The target was YhcF, a bacterial DNA-binding transcriptional regulator of the GntR family: MADFIRIDPTSKVPPYEQIRSIVAIAAANGELPVGYRLPTVRALAGQLSVAVNTVARAYRELEQAGVVETRGRSGTFVAASGDDQRAEALAAARAYAEVISRVGLDHEEAVEILRAALRS

The starting binder was a nanobody: EVKLVESGGGLVQPGGSLRLSCAASGFPFHIYSMGWYRQTPGKQRDLVADIRMLGRTNYGDSVKGRFTISRDNTKNTVYLQMNSLKPEDTAVYYCARRAGAYTSAVDYWGQGTQVTVSS

Predicted complex (target, then binder):
Amino acid sequence: MADFIRIDPTSKVPPYEQIRSIVAIAAANGELPVGYRLPTVRALAGQLSVAVNTVARAYRELEQAGVVETRGRSGTFVAASGDDQRAEALAAARAYAEVISRVGLDHEEAVEILRAALRS
Amino acid sequence: EVKLVESGGGLVQPGGSLRLSCAASGFPFHIYSMGWYRQTPGKQRDLVADIRMLGRTNYGDSVKGRFTISRDNTKNTVYLQMNSLKPEDTAVYYCARRAGAYTSAVDYWGQGTQVTVSS
């Protein structure tokens, strides 16, 4: 699950802001890749022993800031918005993965090819 | 105030082992990539190993298979287990908080701990 999300109940910072800032920082630093799936609001609320409304508020604020996006029943994911360079890179990586899948190339070899391309 | 304090360095014979520790404070340790770097006089600091928030690790070619980076997020501590030490491993070892998972940039450095491998 999302073990990196933790609440310090002794902090003066409200729980929803603790959740929001952890996700925002991790996403901004690339620790959560674009497309990473967050837990459902209910699951995270249970994990953290906080009210569902607390998690819902944090997710809403993250979505309003463009850090995450909701894809209906599919869930909530780290968004590309707010980092156009990473969005462009992700799109290119998905195109590369489609080629690799189509030709049946080994994934480790595909990574080595990509490393060689980045060195040039 | 971000603080990184290394410990565990010392003198050891070739083939020996050491475990370095880095105690971190002043930031939400568990969501940052952390690294160990080393430096010999007159050279730049070289990456030894790094560990990301989600646990992925990376090693320099010369230490792969001999060194293991790990972290304990309950103690805000990152470790470097160094086995099969060689004289070439002699250096000052630095703990670092990386600027991000996919960059070589470092935000904060520790003060370093000396490791000497010698007969």

Numbering ran sequentially along each chain, without an antibody scheme. The target site combined hydrophobic residues from a helix (I22, I25, A26) and neighbouring loops (F4, L32, Y36) with R6 and a polar stretch of N29, G30 and E31. The binder approached through CDR1 residues 30 to 33, CDR2 residues 53 and 54, and CDR3 residues 101 and 102.

All structures and binding effects were computed, and only experiments could confirm them. Each mutant was compared with the parent sequence, meaning the best design up to that point.

## Mutant 1: H30F/S33H

Once H30F/S33H was introduced, the nanobody became a far weaker predicted binder. Binder H30 had hydrogen-bonded to the backbone of target F4, and binder S33 to target E31. Phenylalanine lacks a side-chain donor and histidine is much larger than serine, so either replacement could have been responsible. No reliable complex emerged.

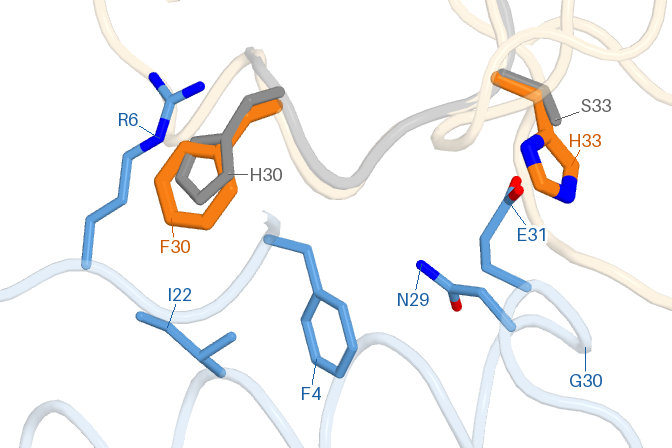
H30F/S33H overlaid on the parent pose near target F4, R6 and E31, with old side chains gray, new ones orange and target residues blue. Here and below, any dashes link polar atoms that lie close in one sampled model; the text follows the consensus of the predictions, so the two can differ.

## Mutant 2: I31R

Modeling suggested that, upon I31R, the binder lost much of its affinity. The isoleucine had nestled among target F4, I22 and I25, a nonpolar patch probably ill suited to a long, charged side chain. The mutant could not be placed with confidence.

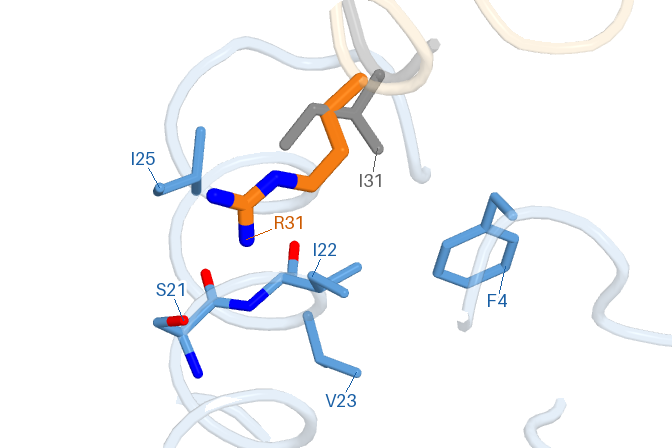
I31R overlaid on the parent pose near target F4, I22 and I25.

## Mutant 3: M53W

M53W on the binder sent predicted binding far below that of the parent sequence. Methionine had fitted against target F4, A26, E31 and L32, with its backbone hydrogen-bonded to E31. A rigid indole may have been too bulky for this space, although the mutant's position remained uncertain.

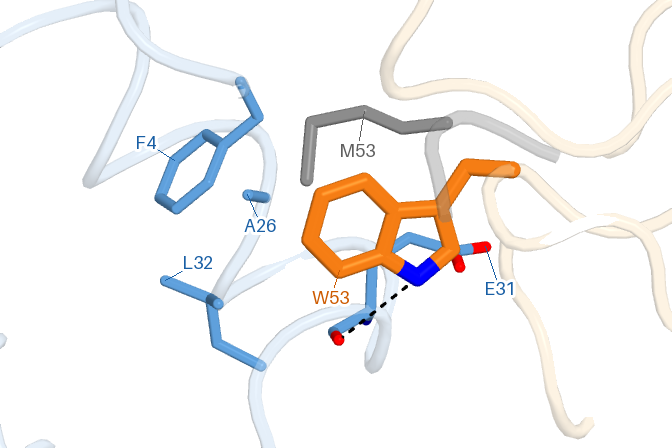
M53W beside target F4, A26, E31 and L32.

## Mutant 4: M53N/G100H

The M53N/G100H mutant was predicted to bind far worse, with no dependable pose. A short, polar asparagine probably could not reproduce methionine's packing against target F4, A26 and L32. However, histidine also added bulk where binder G100 had grazed target N29 and E31, and the two effects could not be separated.

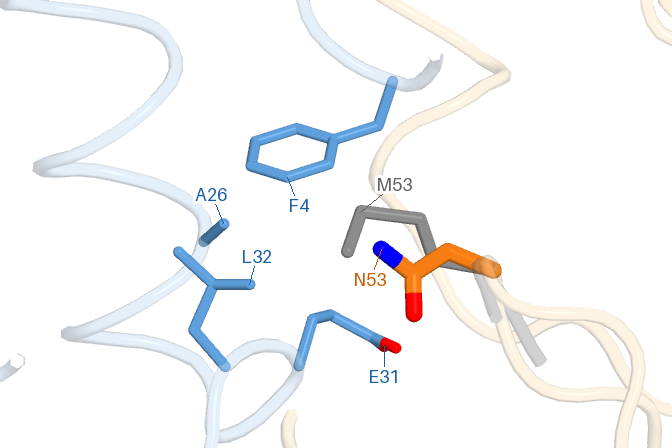
M53N beside target F4, A26, E31 and L32.

## Mutant 5: A101R

With A101R applied, binding was expected to stay about the same. The alanine had contacted target E31 and shared a backbone hydrogen bond with N29, whereas the arginine lay against target G30 in a shifted pose. Binder Y102 lost its packing on G30, while binder R52 gained a hydrogen bond to that residue's backbone and a salt bridge with target E31. Gains and losses apparently balanced, and the replacement was not kept.

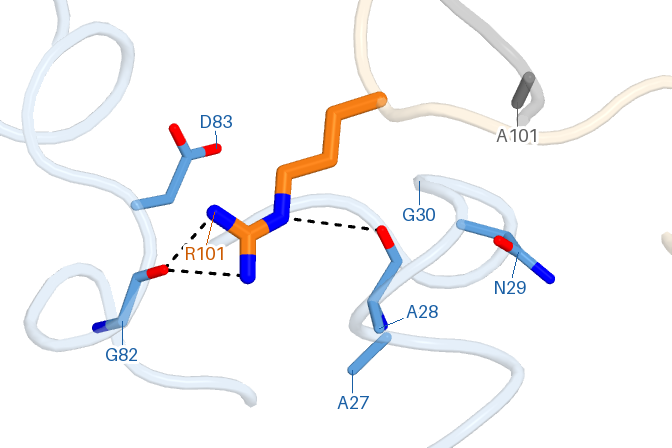
A101R near target N29 and G30, with the old binder overlaid on the new pose.

## Mutant 6: Y102H

Once Y102H was introduced, the modelled binder was neither appreciably tighter nor weaker. Histidine preserved the tyrosine's packing against target G30 and added a hydrogen bond to its backbone. Such a bond may only repay the cost of displacing water. The parent sequence kept its tyrosine.

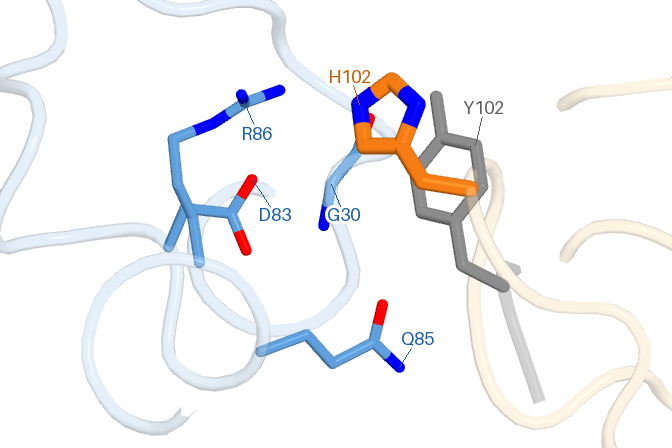
Y102H near target G30, D83, Q85 and R86.

## Mutant 7: Y32Q/M53R

Modeling suggested a large loss of affinity upon Y32Q/M53R. Binder Y32 had rested against target I25, and binder M53 against the patch around target F4 and A26. Making both more polar plausibly undermined this packing, but no trustworthy structure resulted and neither replacement could be singled out.

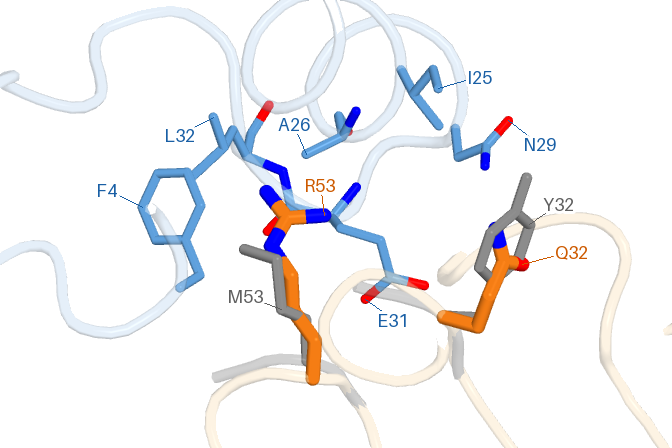
Y32Q/M53R overlaid on the parent pose near target F4, I25, A26 and E31.

## Mutant 8: Y32T

Y32T on the binder lowered predicted binding relative to the parent sequence. Threonine gave up the packing against target I25 and only brushed target E31, suggesting that the reach of the aromatic ring mattered.

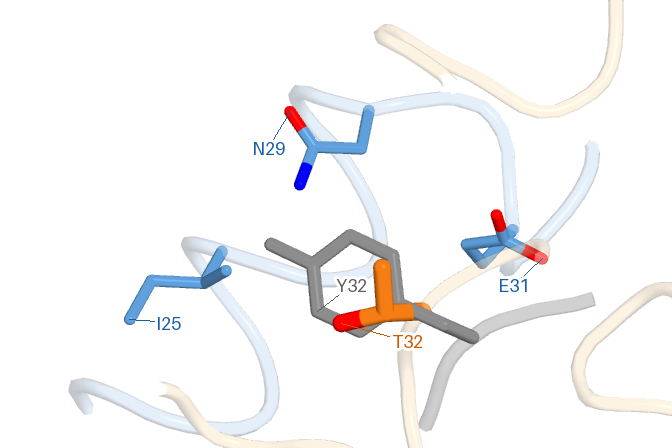
Y32T beside target I25, N29 and E31.

## Mutant 9: S33N

As for the S33N mutant, it bound far worse in the calculations and had no well-defined placement. Serine had hydrogen-bonded to target E31 through both backbone and hydroxyl. Asparagine can also donate hydrogen bonds, so its larger size was the likelier difficulty.

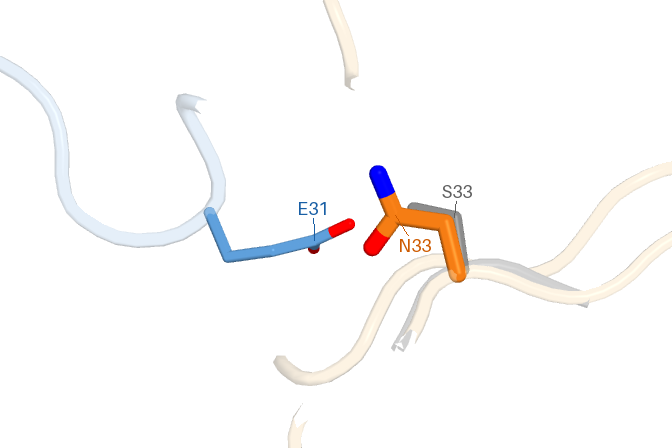
S33N overlaid on the parent pose beside target E31.

## Mutant 10: H30Q

With H30Q applied, predicted binding was enhanced, and this mutant became the parent sequence. Like histidine, glutamine hydrogen-bonded to the backbone of target F4 and lay against F4 and R6. Nearby, contact with target A26 passed from binder M53 to I31, and the backbone of framework residue N73 gained a hydrogen bond to target R6. The more flexible side chain may have let its neighbours settle more favorably.

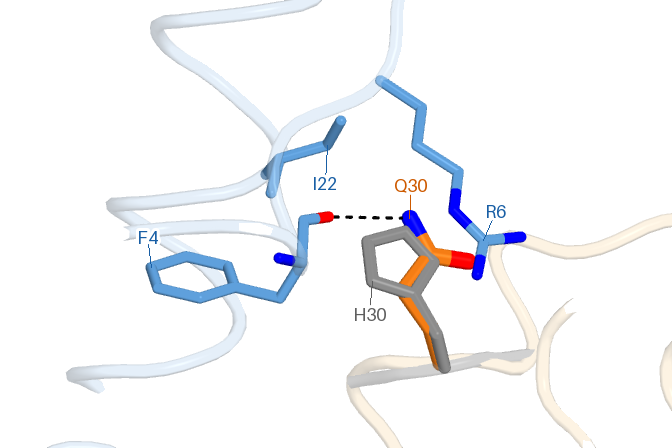
H30Q near target F4, R6 and I22, with the old binder overlaid on the new pose.

## Mutant 11: S33A/R52H

Once S33A/R52H was introduced, the nanobody became a tighter predicted binder, and both replacements were carried forward. Alanine gave up serine's hydrogen bonds to target E31, but binder H52 packed against and hydrogen-bonded to that glutamate, which the arginine had scarcely reached.

CDR1 also readjusted. Binder Q30 left target F4 to contact I5 and bond to the backbone of R6, while binder I31 lost its packing on F4 and gained a backbone hydrogen bond to target N29. Histidine seemed to take over serine's role, although neither replacement was tested alone.

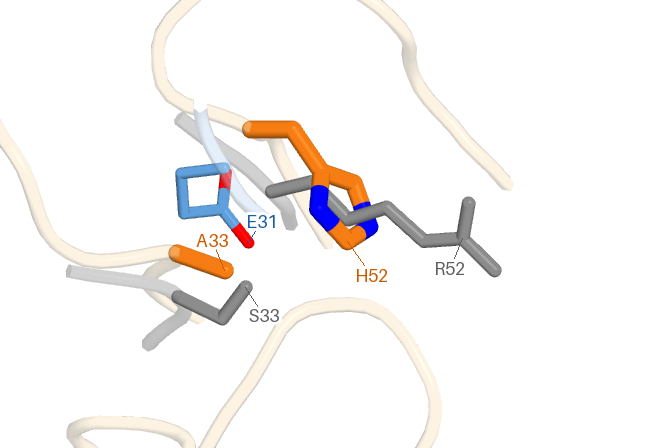
S33A/R52H beside target E31.

## Mutant 12: Q30V

Modeling suggested that, upon Q30V, affinity fell sharply. Glutamine had contacted target I5 and R6 and hydrogen-bonded to the latter's backbone. Valine's short, branched side chain cannot make that bond, which may explain why no convincing complex was found.

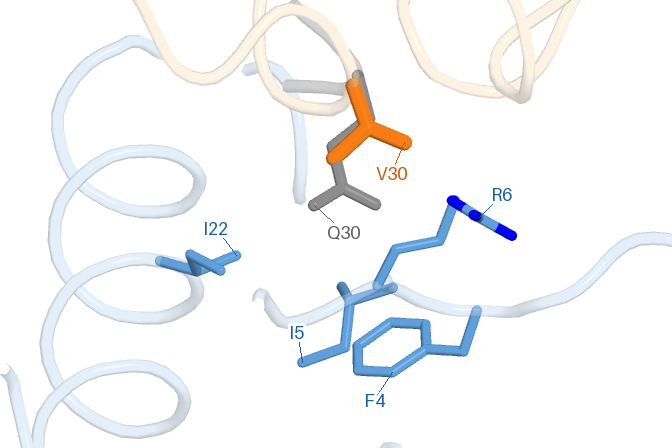
Q30V overlaid on the parent pose near target F4, I5 and R6.

## Mutant 13: Y32T/Y102A

Y32T/Y102A on the binder left predicted binding far below that of the parent sequence, and the pose unresolved. Binder Y32 had by then only skimmed target I25 and N29, while binder Y102 lay against target G30. Y32T had been unfavorable in an earlier parent, and removing a second ring possibly compounded the loss.

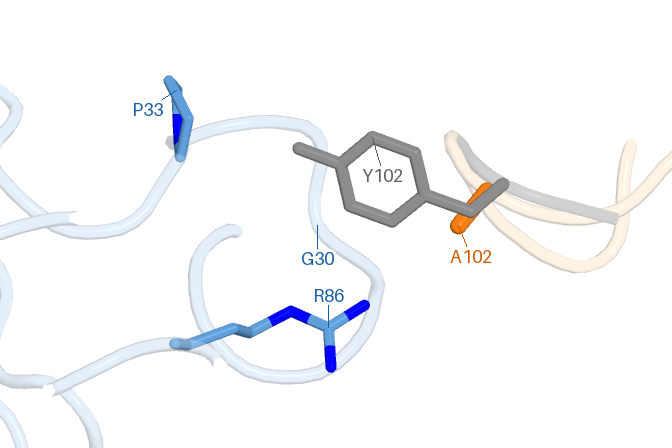
Y102A overlaid on the parent pose near target G30, P33 and R86.

## Mutant 14: A33F

The A33F mutant was computed to bind far worse and could not be reliably positioned. Alanine had made only glancing contact with target E31, but this did not imply spare room. A phenyl ring probably crowded the glutamate.

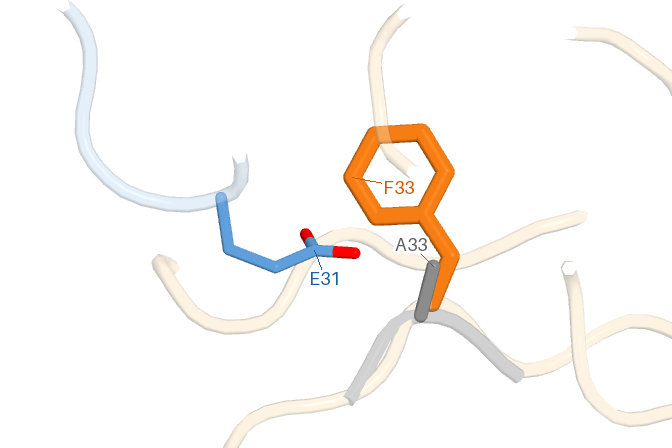
A33F beside target E31.

## Mutant 15: L54F

With L54F applied, binding was expected to improve, and the mutant became the parent sequence. Phenylalanine met the same target residues as leucine, L32 and Y36, perhaps offering them a broader surface and the tyrosine an aromatic partner. Binder Q30 and I31 also regained contact with target F4, with Q30 leaving target I5 and returning its hydrogen bond from the R6 backbone to that of F4.

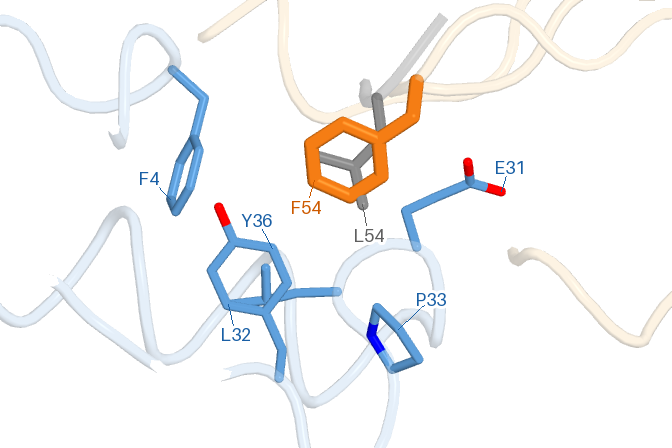
L54F near target F4, L32, P33 and Y36.

## Mutant 16: A99N

Once A99N was introduced, the nanobody became a weaker predicted binder. Both residues made only marginal contact with target N29, but binder A101 lost its backbone hydrogen bond to target E31. The cost was therefore probably indirect, arising from a change in CDR3 geometry.

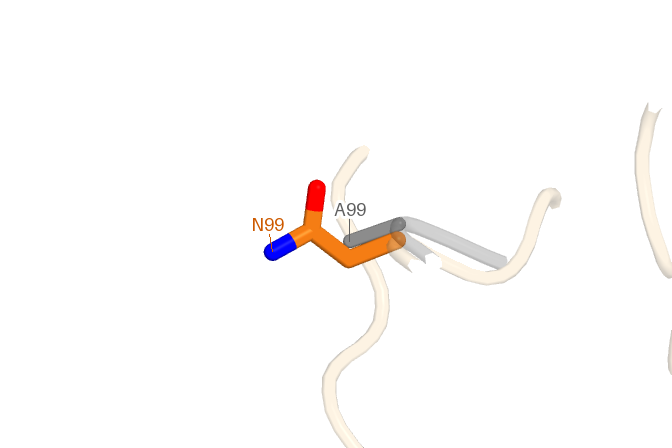
A99N, with no target residue near enough to be drawn.

## Mutant 17: I31L

Modeling suggested that, upon I31L, the binder lost a great deal of affinity. Isoleucine had contacted target F4, I22, I25 and A26, with a backbone hydrogen bond to N29. Leucine retained only I22 and I25, and a new contact between binder F54 and target F4 evidently did not compensate. Because the two residues are isomers, the result pointed to the position of the branch as the deciding feature.

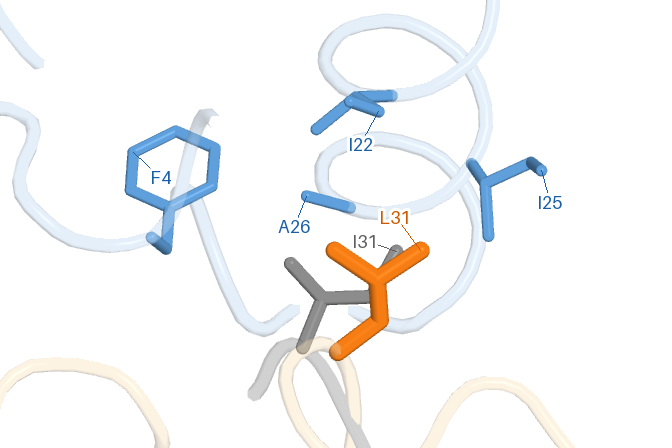
I31L among target F4, I22, I25 and A26.

## Mutant 18: A33E

A33E on the binder brought predicted binding steeply down from the parent sequence, with no credible pose. Where alanine had lightly touched target E31, glutamate added both bulk and a like charge. Repulsion may have contributed, but size was the feature shared with the unfavorable asparagine, phenylalanine and histidine mutants at this position.

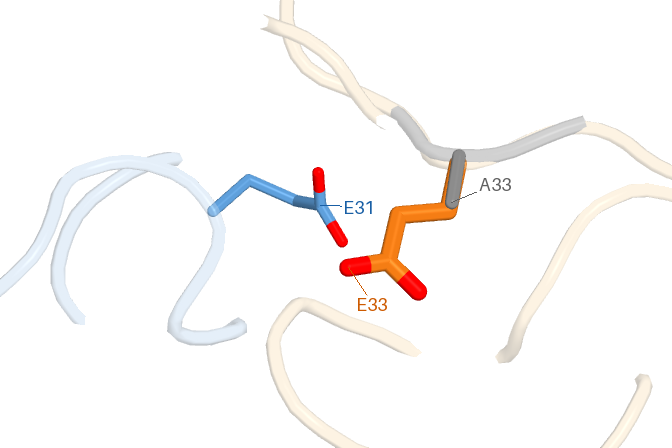
A33E overlaid on the parent pose beside target E31.

## The resulting design

The best design carried H30Q/S33A/R52H/L54F. It was predicted to bind far better than the starting nanobody, through a confidently modelled interface.

Its sequence was: EVKLVESGGGLVQPGGSLRLSCAASGFPFQIYAMGWYRQTPGKQRDLVADIHMFGRTNYGDSVKGRFTISRDNTKNTVYLQMNSLKPEDTAVYYCARRAGAYTSAVDYWGQGTQVTVSS

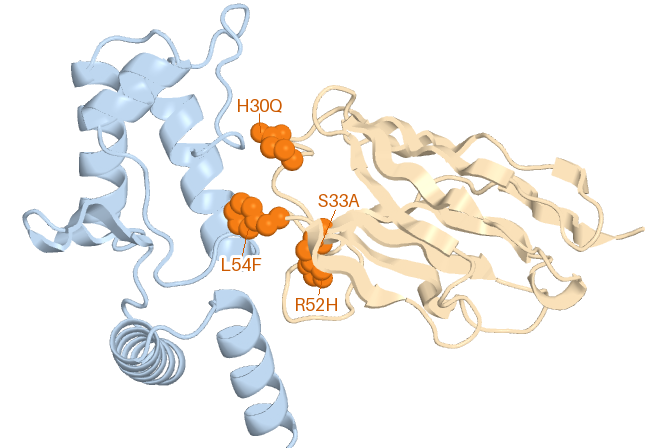
The final complex, with the target pale blue, the binder pale orange and the side chains of H30Q/S33A/R52H/L54F as orange spheres.

On the hydrophobic part of the site, the predictions favored closely fitted side chains. These were binder I31 against target F4, I22, I25 and A26, a flexible M53 against target F4 and A26, and aromatic Y32 and F54 against target I25 and the L32/Y36 pair, respectively.

On the polar part, they favored glutamine at binder position 30 to bond with the target backbone, and histidine at 52, paired with alanine at 33, to engage target E31. The binder's backbone supplied further hydrogen bonds from positions 31, 53, 73 and 101, and either tyrosine or histidine at 102 served against target G30.

The predictions argued against anything larger than serine at binder position 33, nonpolar residues at 30, charge or altered branching at 31, loss of the ring at 32 and asparagine at 99. They also disfavored tryptophan at 53 and, less certainly, polar residues there.